# A minibinder for a response regulator receiver domain

The target is a response regulator receiver domain-containing protein from Hyphomicrobiales.

Target sequence: MTGKTGPTVIVVDDDDAVRHSLQFALELEGFQVRTYGNGEQLLSAGLIARGGCLVIDYSMPGLDGLALLARLRANGVCVPAILISARLTEDVRRRAAEAGYRRILEKPLEGPALVDCIRQATSPDVGGSGTSLR

Starting binder: SMAEVLRTKQEIGFKFIRIASAHVEEAEELQKQVDETLRALMKEVSEENDLEELKKIKKYVEELKEESKKLVKRLRKERNQ

Co-folded model of the target and the binder:
Amino acid sequence: MTGKTGPTVIVVDDDDAVRHSLQFALELEGFQVRTYGNGEQLLSAGLIARGGCLVIDYSMPGLDGLALLARLRANGVCVPAILISARLTEDVRRRAAEAGYRRILEKPLEGPALVDCIRQATSPDVGGSGTSLR
Amino acid sequence: SMAEVLRTKQEIGFKFIRIASAHVEEAEELQKQVDETLRALMKEVSEENDLEELKKIKKYVEELKEESKKLVKRLRKERNQ
Repeated sequence: MTGKTGPTVIVVDDDDAVRHSLQFALELEGFQVRTYGNGEQLLSAGLIARGGCLVIDYSMPGLDGLALLARLRANGVCVPAILISARLTEDVRRRAAEAGYRRILEKPLEGPALVDCIRQATSPDVGGSGTSLR
Repeated sequence: SMAEVLRTKQEIGFKFIRIASAHVEEAEELQKQVDETLRALMKEVSEENDLEELKKIKKYVEELKEESKKLVKRLRKERNQ
């Protein structure tokens, strides 16, 4: 096994600056990052790896973040997902939970919080065992 | 030192994430923080004896400054539509 087997993070956001910034920062943290400009690009790319984490922007033209995850789940993709939203209302929070998002992060993003969420989502050790750093 | 450079890269990466995802007024303030952070890095590494390493750091700092400006310019354009 080589050190190039860090967890894969898939970012979907229609903003080039967000995709670039996330790739830059997350690769420094040891993740393997793939980015897509919209949900159709991700869906067209085919099967998503079993391990890893999705980071999906809520507000995208066309297929938004809720619809995208619903489509991925309907196709059997069970990779953990984190939603990014500029507005975090109780309705968005409820609908994101129903769609299967593990976490929701509000913009502007705090990089350390995002990294922690991704680490938790990609860890084989789930919290609550009593011996893990919490 | 290279440890200071790495720490600064991580800090700037997190600021870029905030800039790219912020409202334009907050992004402009964050851009000022990026400029200040990079200026502090250049001051700390100005005593670096390795001229090739210093040259690489200067190039990287200029690239980060340009990325910060592009991010804020993009957000202003979107707001003025």

All structures and outcomes here are computed predictions, and none has been confirmed by experiment.

## Helix 1 and its neighbors

Problem: What do the binder replacements Q10R, Q31K and R39Q do together?

Solution: The variant scores above the start and becomes the incumbent. In helix 1, Q10 only grazes target L28 and E29, whereas R10 forms a salt bridge with E29. That charge pair is a plausible cause, since positions 31 and 39 in helix 2 have no lasting contact here, but it is not tested alone.

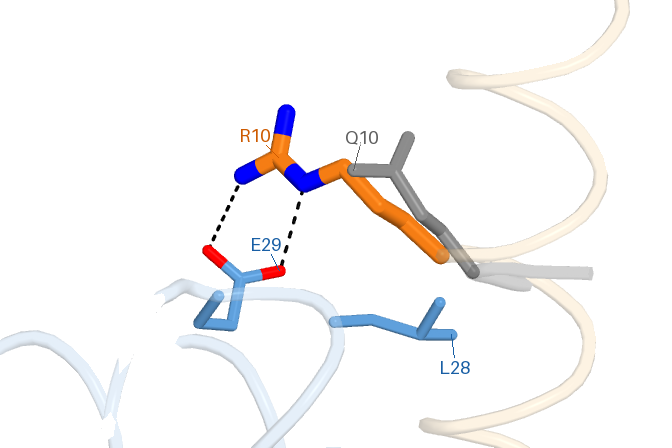
Q10R beside target L28 and E29, with the old side chain gray, the new one orange and target residues blue. Dashes in these pictures mark polar contacts in a single prediction; a bond that most other predictions lack is treated as absent in the text.

Problem: How does the incumbent respond to A3P, R18E and N49K?

Solution: Predicted affinity is lower. Binder R18 rests against target P108 and pairs with E110, while E18 merely brushes P108 and L109. Binder positions 3 and 49 stay clear of the target, so suspicion falls on the charge reversal.

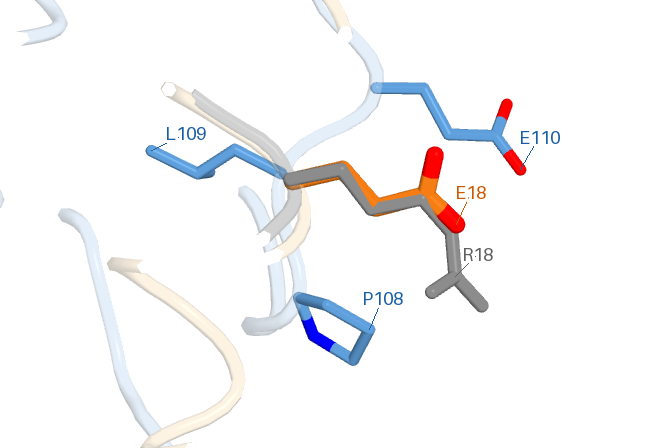
R18E near target P108, L109 and E110.

Problem: What about I17L with E67V, L71K and E78K in helix 3?

Solution: This is a predicted loss. Binder I17 fits against target S21, L22, A25 and L109, and leucine misses A25. Binder V67 meets target D16 and A17, K71 trades target A17 for D15, and K78 makes no lasting contact. The blame cannot be apportioned.

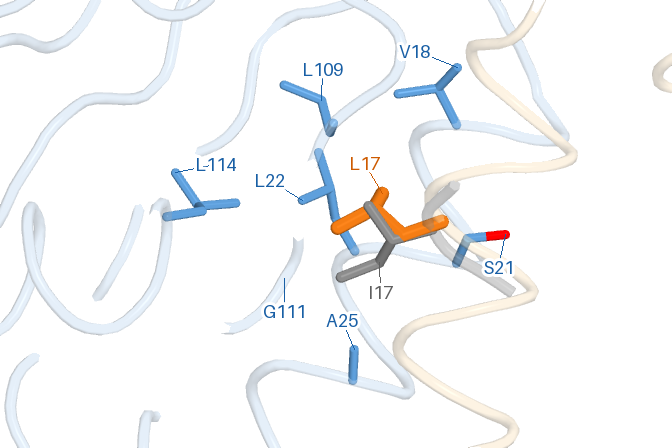
I17L among target S21, L22, A25 and L109.

Problem: What does R18E do alone?

Solution: Computed binding goes down. The salt bridge to target E110 disappears, and contact with P108 becomes faint. An acid probably makes a poor neighbor for E110.

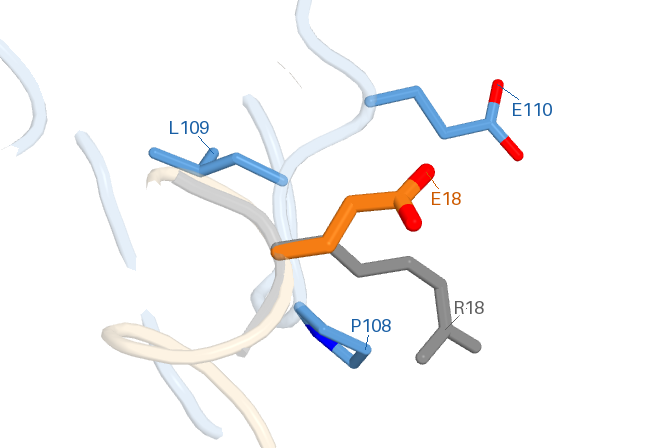
R18E with target P108, L109 and E110.

Problem: What follows from A22Q, at the end of helix 1?

Solution: The variant scores far below the incumbent. Binder A22 sits against target P108, and with glutamine the complex cannot be modelled reliably. There may be room only for a small side chain.

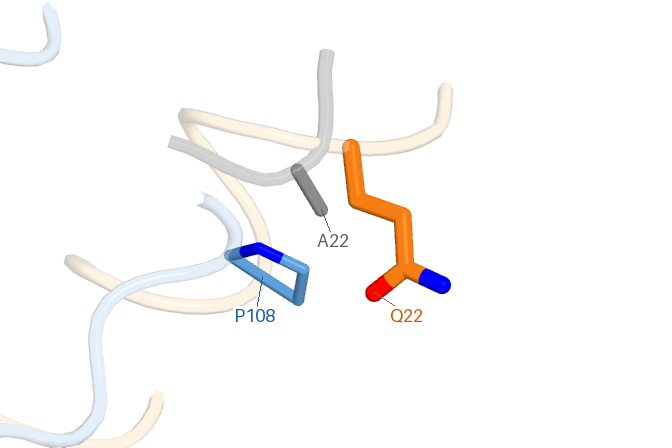
A22Q beside target P108.

## Around target D15 and E110

Problem: How does E78R, in helix 3, compare?

Solution: It brings a predicted gain and is carried forward. Binder E78 lies near target D15, acid against acid, while R78 forms a salt bridge with it. Attraction apparently replaces repulsion.

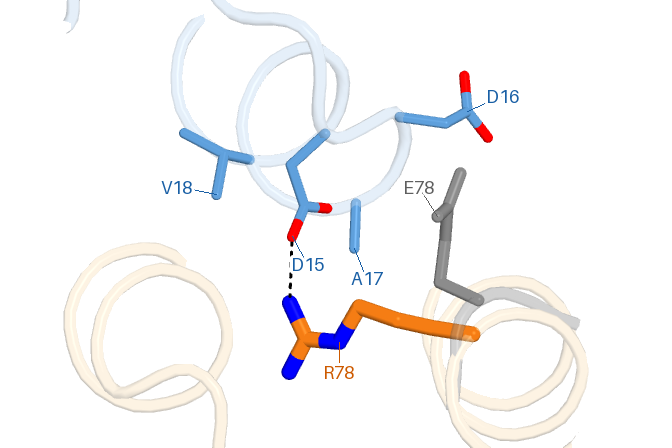
E78R near target D15, D16, A17 and V18.

Problem: With R78 in place, what does R18E do?

Solution: Predicted affinity is lower again. In this incumbent, binder R18 touches target E110 without a salt bridge. E18 gives up that contact and only skims P108 and L109, so arginine seems useful even without a formal ion pair.

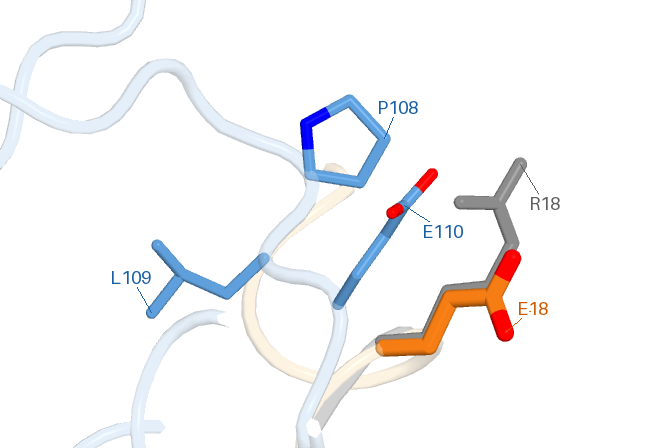
R18E alongside target P108, L109 and E110.

Problem: Where do R18Y, L64D, K70R and R74H lead?

Solution: They lead to a large predicted loss. Binder Y18 touches target P108 and E110, and D64 hydrogen-bonds to target H20. However, R70 loses its predecessor's contact with H20, and H74 gives up target D16, A17 and H20, including a salt bridge to D16. Binder L71 and R78 also lose their partners. The loosening of helix 3 may explain the result, though no replacement is isolated.

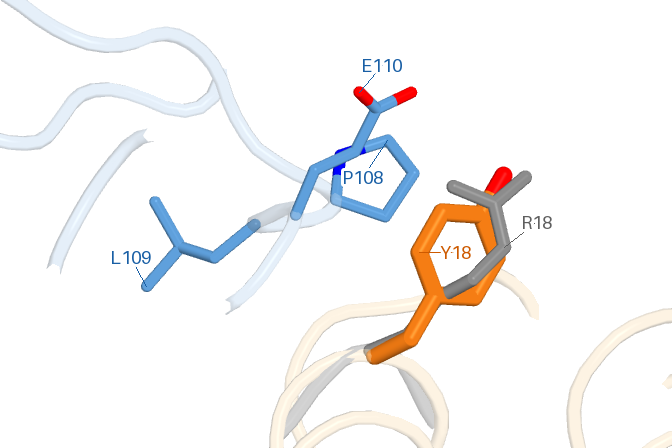
R18Y near target P108, L109 and E110.

Problem: What happens with G13A, F14K, R18E and R78E?

Solution: Computed binding goes down sharply, and no dependable structure emerges. In the incumbent, binder G13 grazes target F24 and A25, F14 covers G111, P112 and V115, and the arginines meet E110 and D15. The variant alters all these sites at once, so the cause remains open.

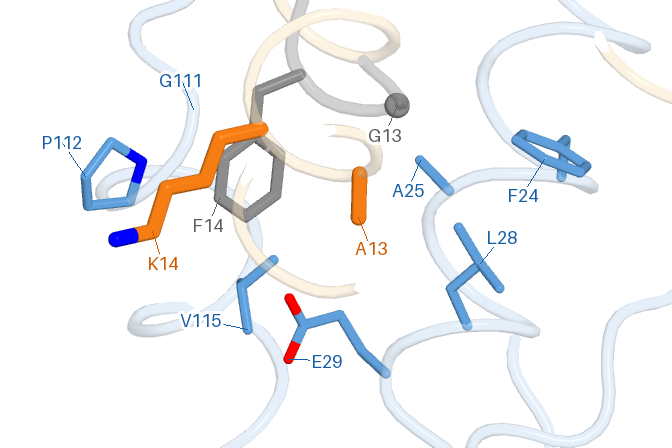
F14K and G13A near target F24, A25, G111, P112 and V115.

## The binder's loops and nonpolar face

Problem: What comes of A3P, near the binder's N-terminus, with the loop replacements A27P, E48I and N49K?

Solution: The variant scores above the incumbent and takes its place. None of these positions holds a contact with the target before or after, and binder F16 even loses a backbone hydrogen bond to target S21. The contacts do not explain the gain.

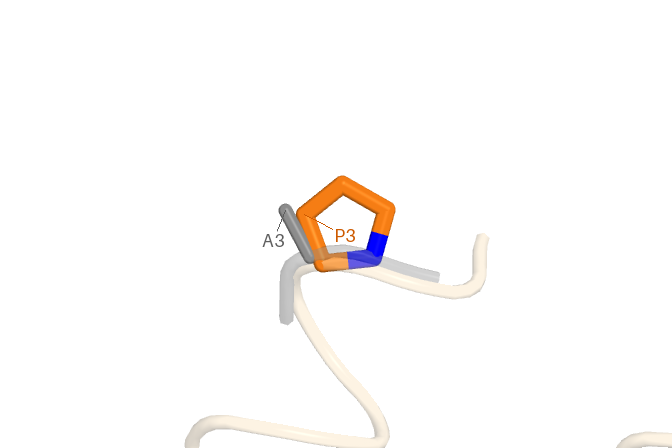
A3P, with no target residue close enough to draw.

Problem: How does F14L fare?

Solution: Predicted affinity is lower. Binder F14 now spans target E29, G111, P112 and V115, while leucine keeps only G111 and P112. The smaller side chain probably lacks the reach to bridge this site.

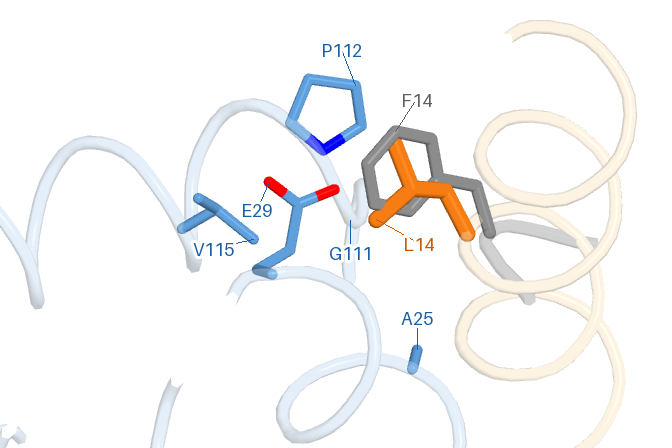
F14L among target E29, G111, P112 and V115.

Problem: And I17Y, a turn further along helix 1?

Solution: The predicted loss is large. Tyrosine picks up target V18 but loses A25. Nearby, binder F14 slips off target P112, and binder S21 loses its hydrogen bond to the backbone of target L109. The ring seems too bulky for the space that isoleucine fills.

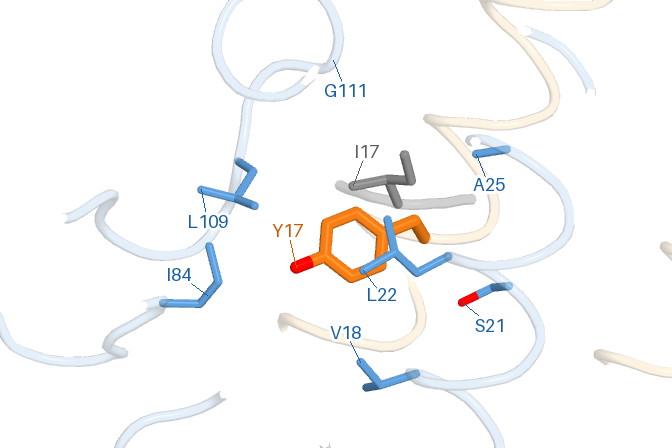
I17Y among target V18, S21, L22, A25 and L109.

## Helix 3 and the target's L28–E29 edge

Problem: What is the effect of K65L, in helix 3?

Solution: Computed binding goes up sharply, making this variant the incumbent. Neither side chain holds a contact with the target, but the binder shifts position. Its R10 now lies against target L28 and hydrogen-bonds to that residue's backbone, and its R18 regains target P108. Meanwhile, binder E67 and L71 leave target F24 and A17, respectively. Leucine may act indirectly, by changing how the binder's helices fit together.

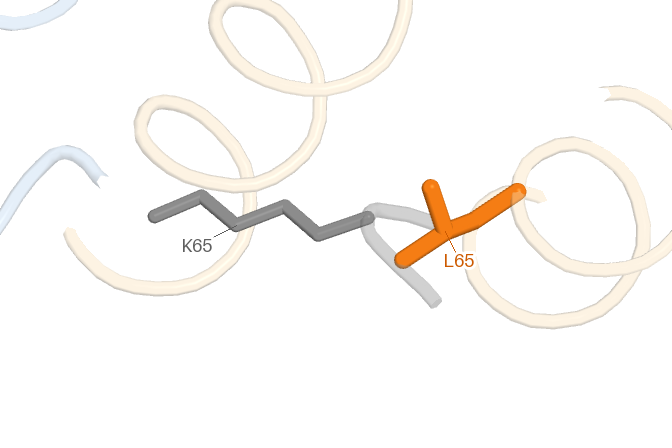
K65L, with the old binder laid onto the new pose and no target residue close enough to draw.

Problem: What does F14R make of the site by target P112?

Solution: Predicted affinity is about the same, and the incumbent stays. Arginine keeps target G111 and P112, loses V115 and forms a salt bridge with E29. Its length and charge may make up for the missing ring.

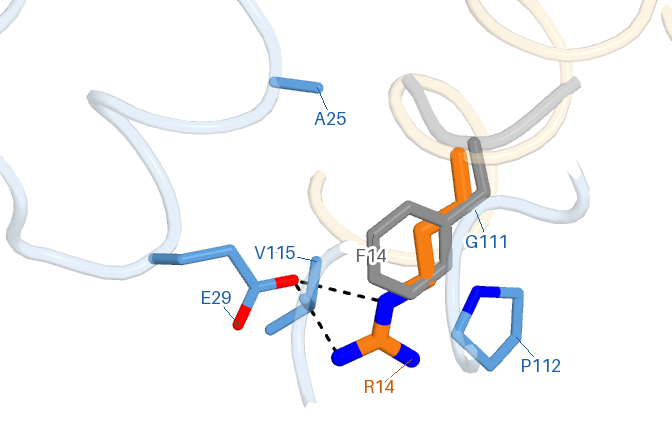
F14R among target E29, G111, P112 and V115.

Problem: How does K9L, in helix 1, turn out?

Solution: It scores far below the incumbent. Leucine touches target L28 just as lysine does, but the binder moves. Its Y60, E63 and L64 gain contacts around target F24 and L28, while R10 loses its hold on L28 and F14 leaves E29. Those losses may be the cost, though the local contact does not explain the movement.

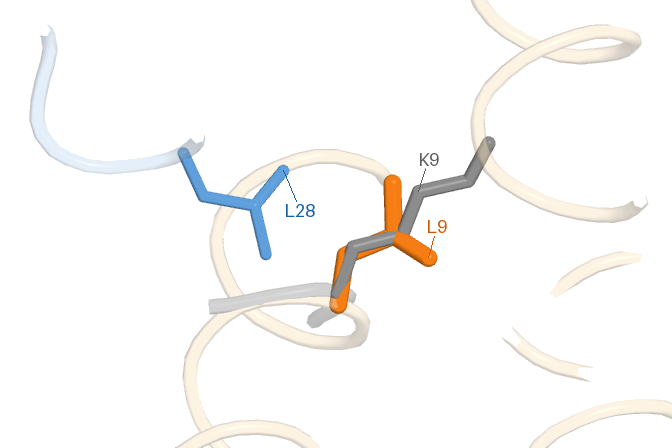
K9L beside target L28.

Problem: What results from R18E, H23F, K32R and R78E together?

Solution: There is no clear predicted change, so the incumbent remains. Binder E18 replaces a salt bridge to target E110 with a like-charge approach. Positions 23, 32 and 78 have no lasting contact either way, R78 having already left target D15. The contacts do not explain why R18E is tolerated here; the new pose or the accompanying replacements may offset it.

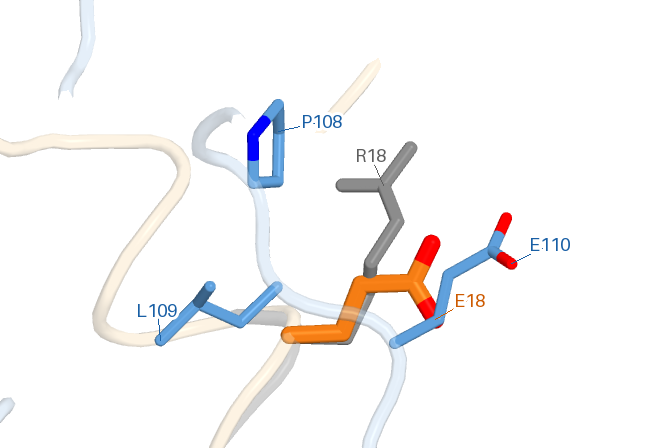
R18E facing target P108, L109 and E110.

## The whole interface

The best design is the K65L variant, which also carries A3P, Q10R, A27P, Q31K, R39Q, E48I, N49K and E78R. It scores far above the start, with a confidently modelled interface.

Final binder: SMPEVLRTKREIGFKFIRIASAHVEEPEELKKQVDETLQALMKEVSEIKDLEELKKIKKYVEELLEESKKLVKRLRKRRNQ

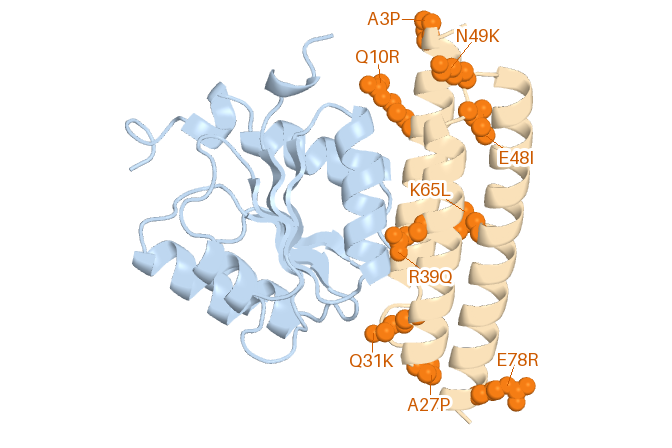
The final complex, with the target pale blue, the binder pale orange and side chains that differ from the start as orange spheres.

The predictions favor a binder anchored by helix 1. They favor isoleucine at 17 against target L22, A25 and L109, and a small alanine at 22 against P108, with binder S21 hydrogen-bonding to the L109 backbone between them. Position 14 needs reach across target G111 and P112 to E29, which either phenylalanine or arginine supplies.

Basic side chains suit the surrounding acids: binder R10 pairs with target E29, and R18 with E110. Target D15 pairs with binder R78 in an earlier pose and with K31 in the final one, where helix 2 also lays Q39, M42 and V45 along target H20 and F24. Those helix 2 contacts are not tested individually. Away from the interface, leucine is favored over lysine at binder position 65.

The predictions argue against leucine at binder positions 9 and 14, tyrosine at 17, glutamine at 22 and, in most settings tried, glutamate at 18.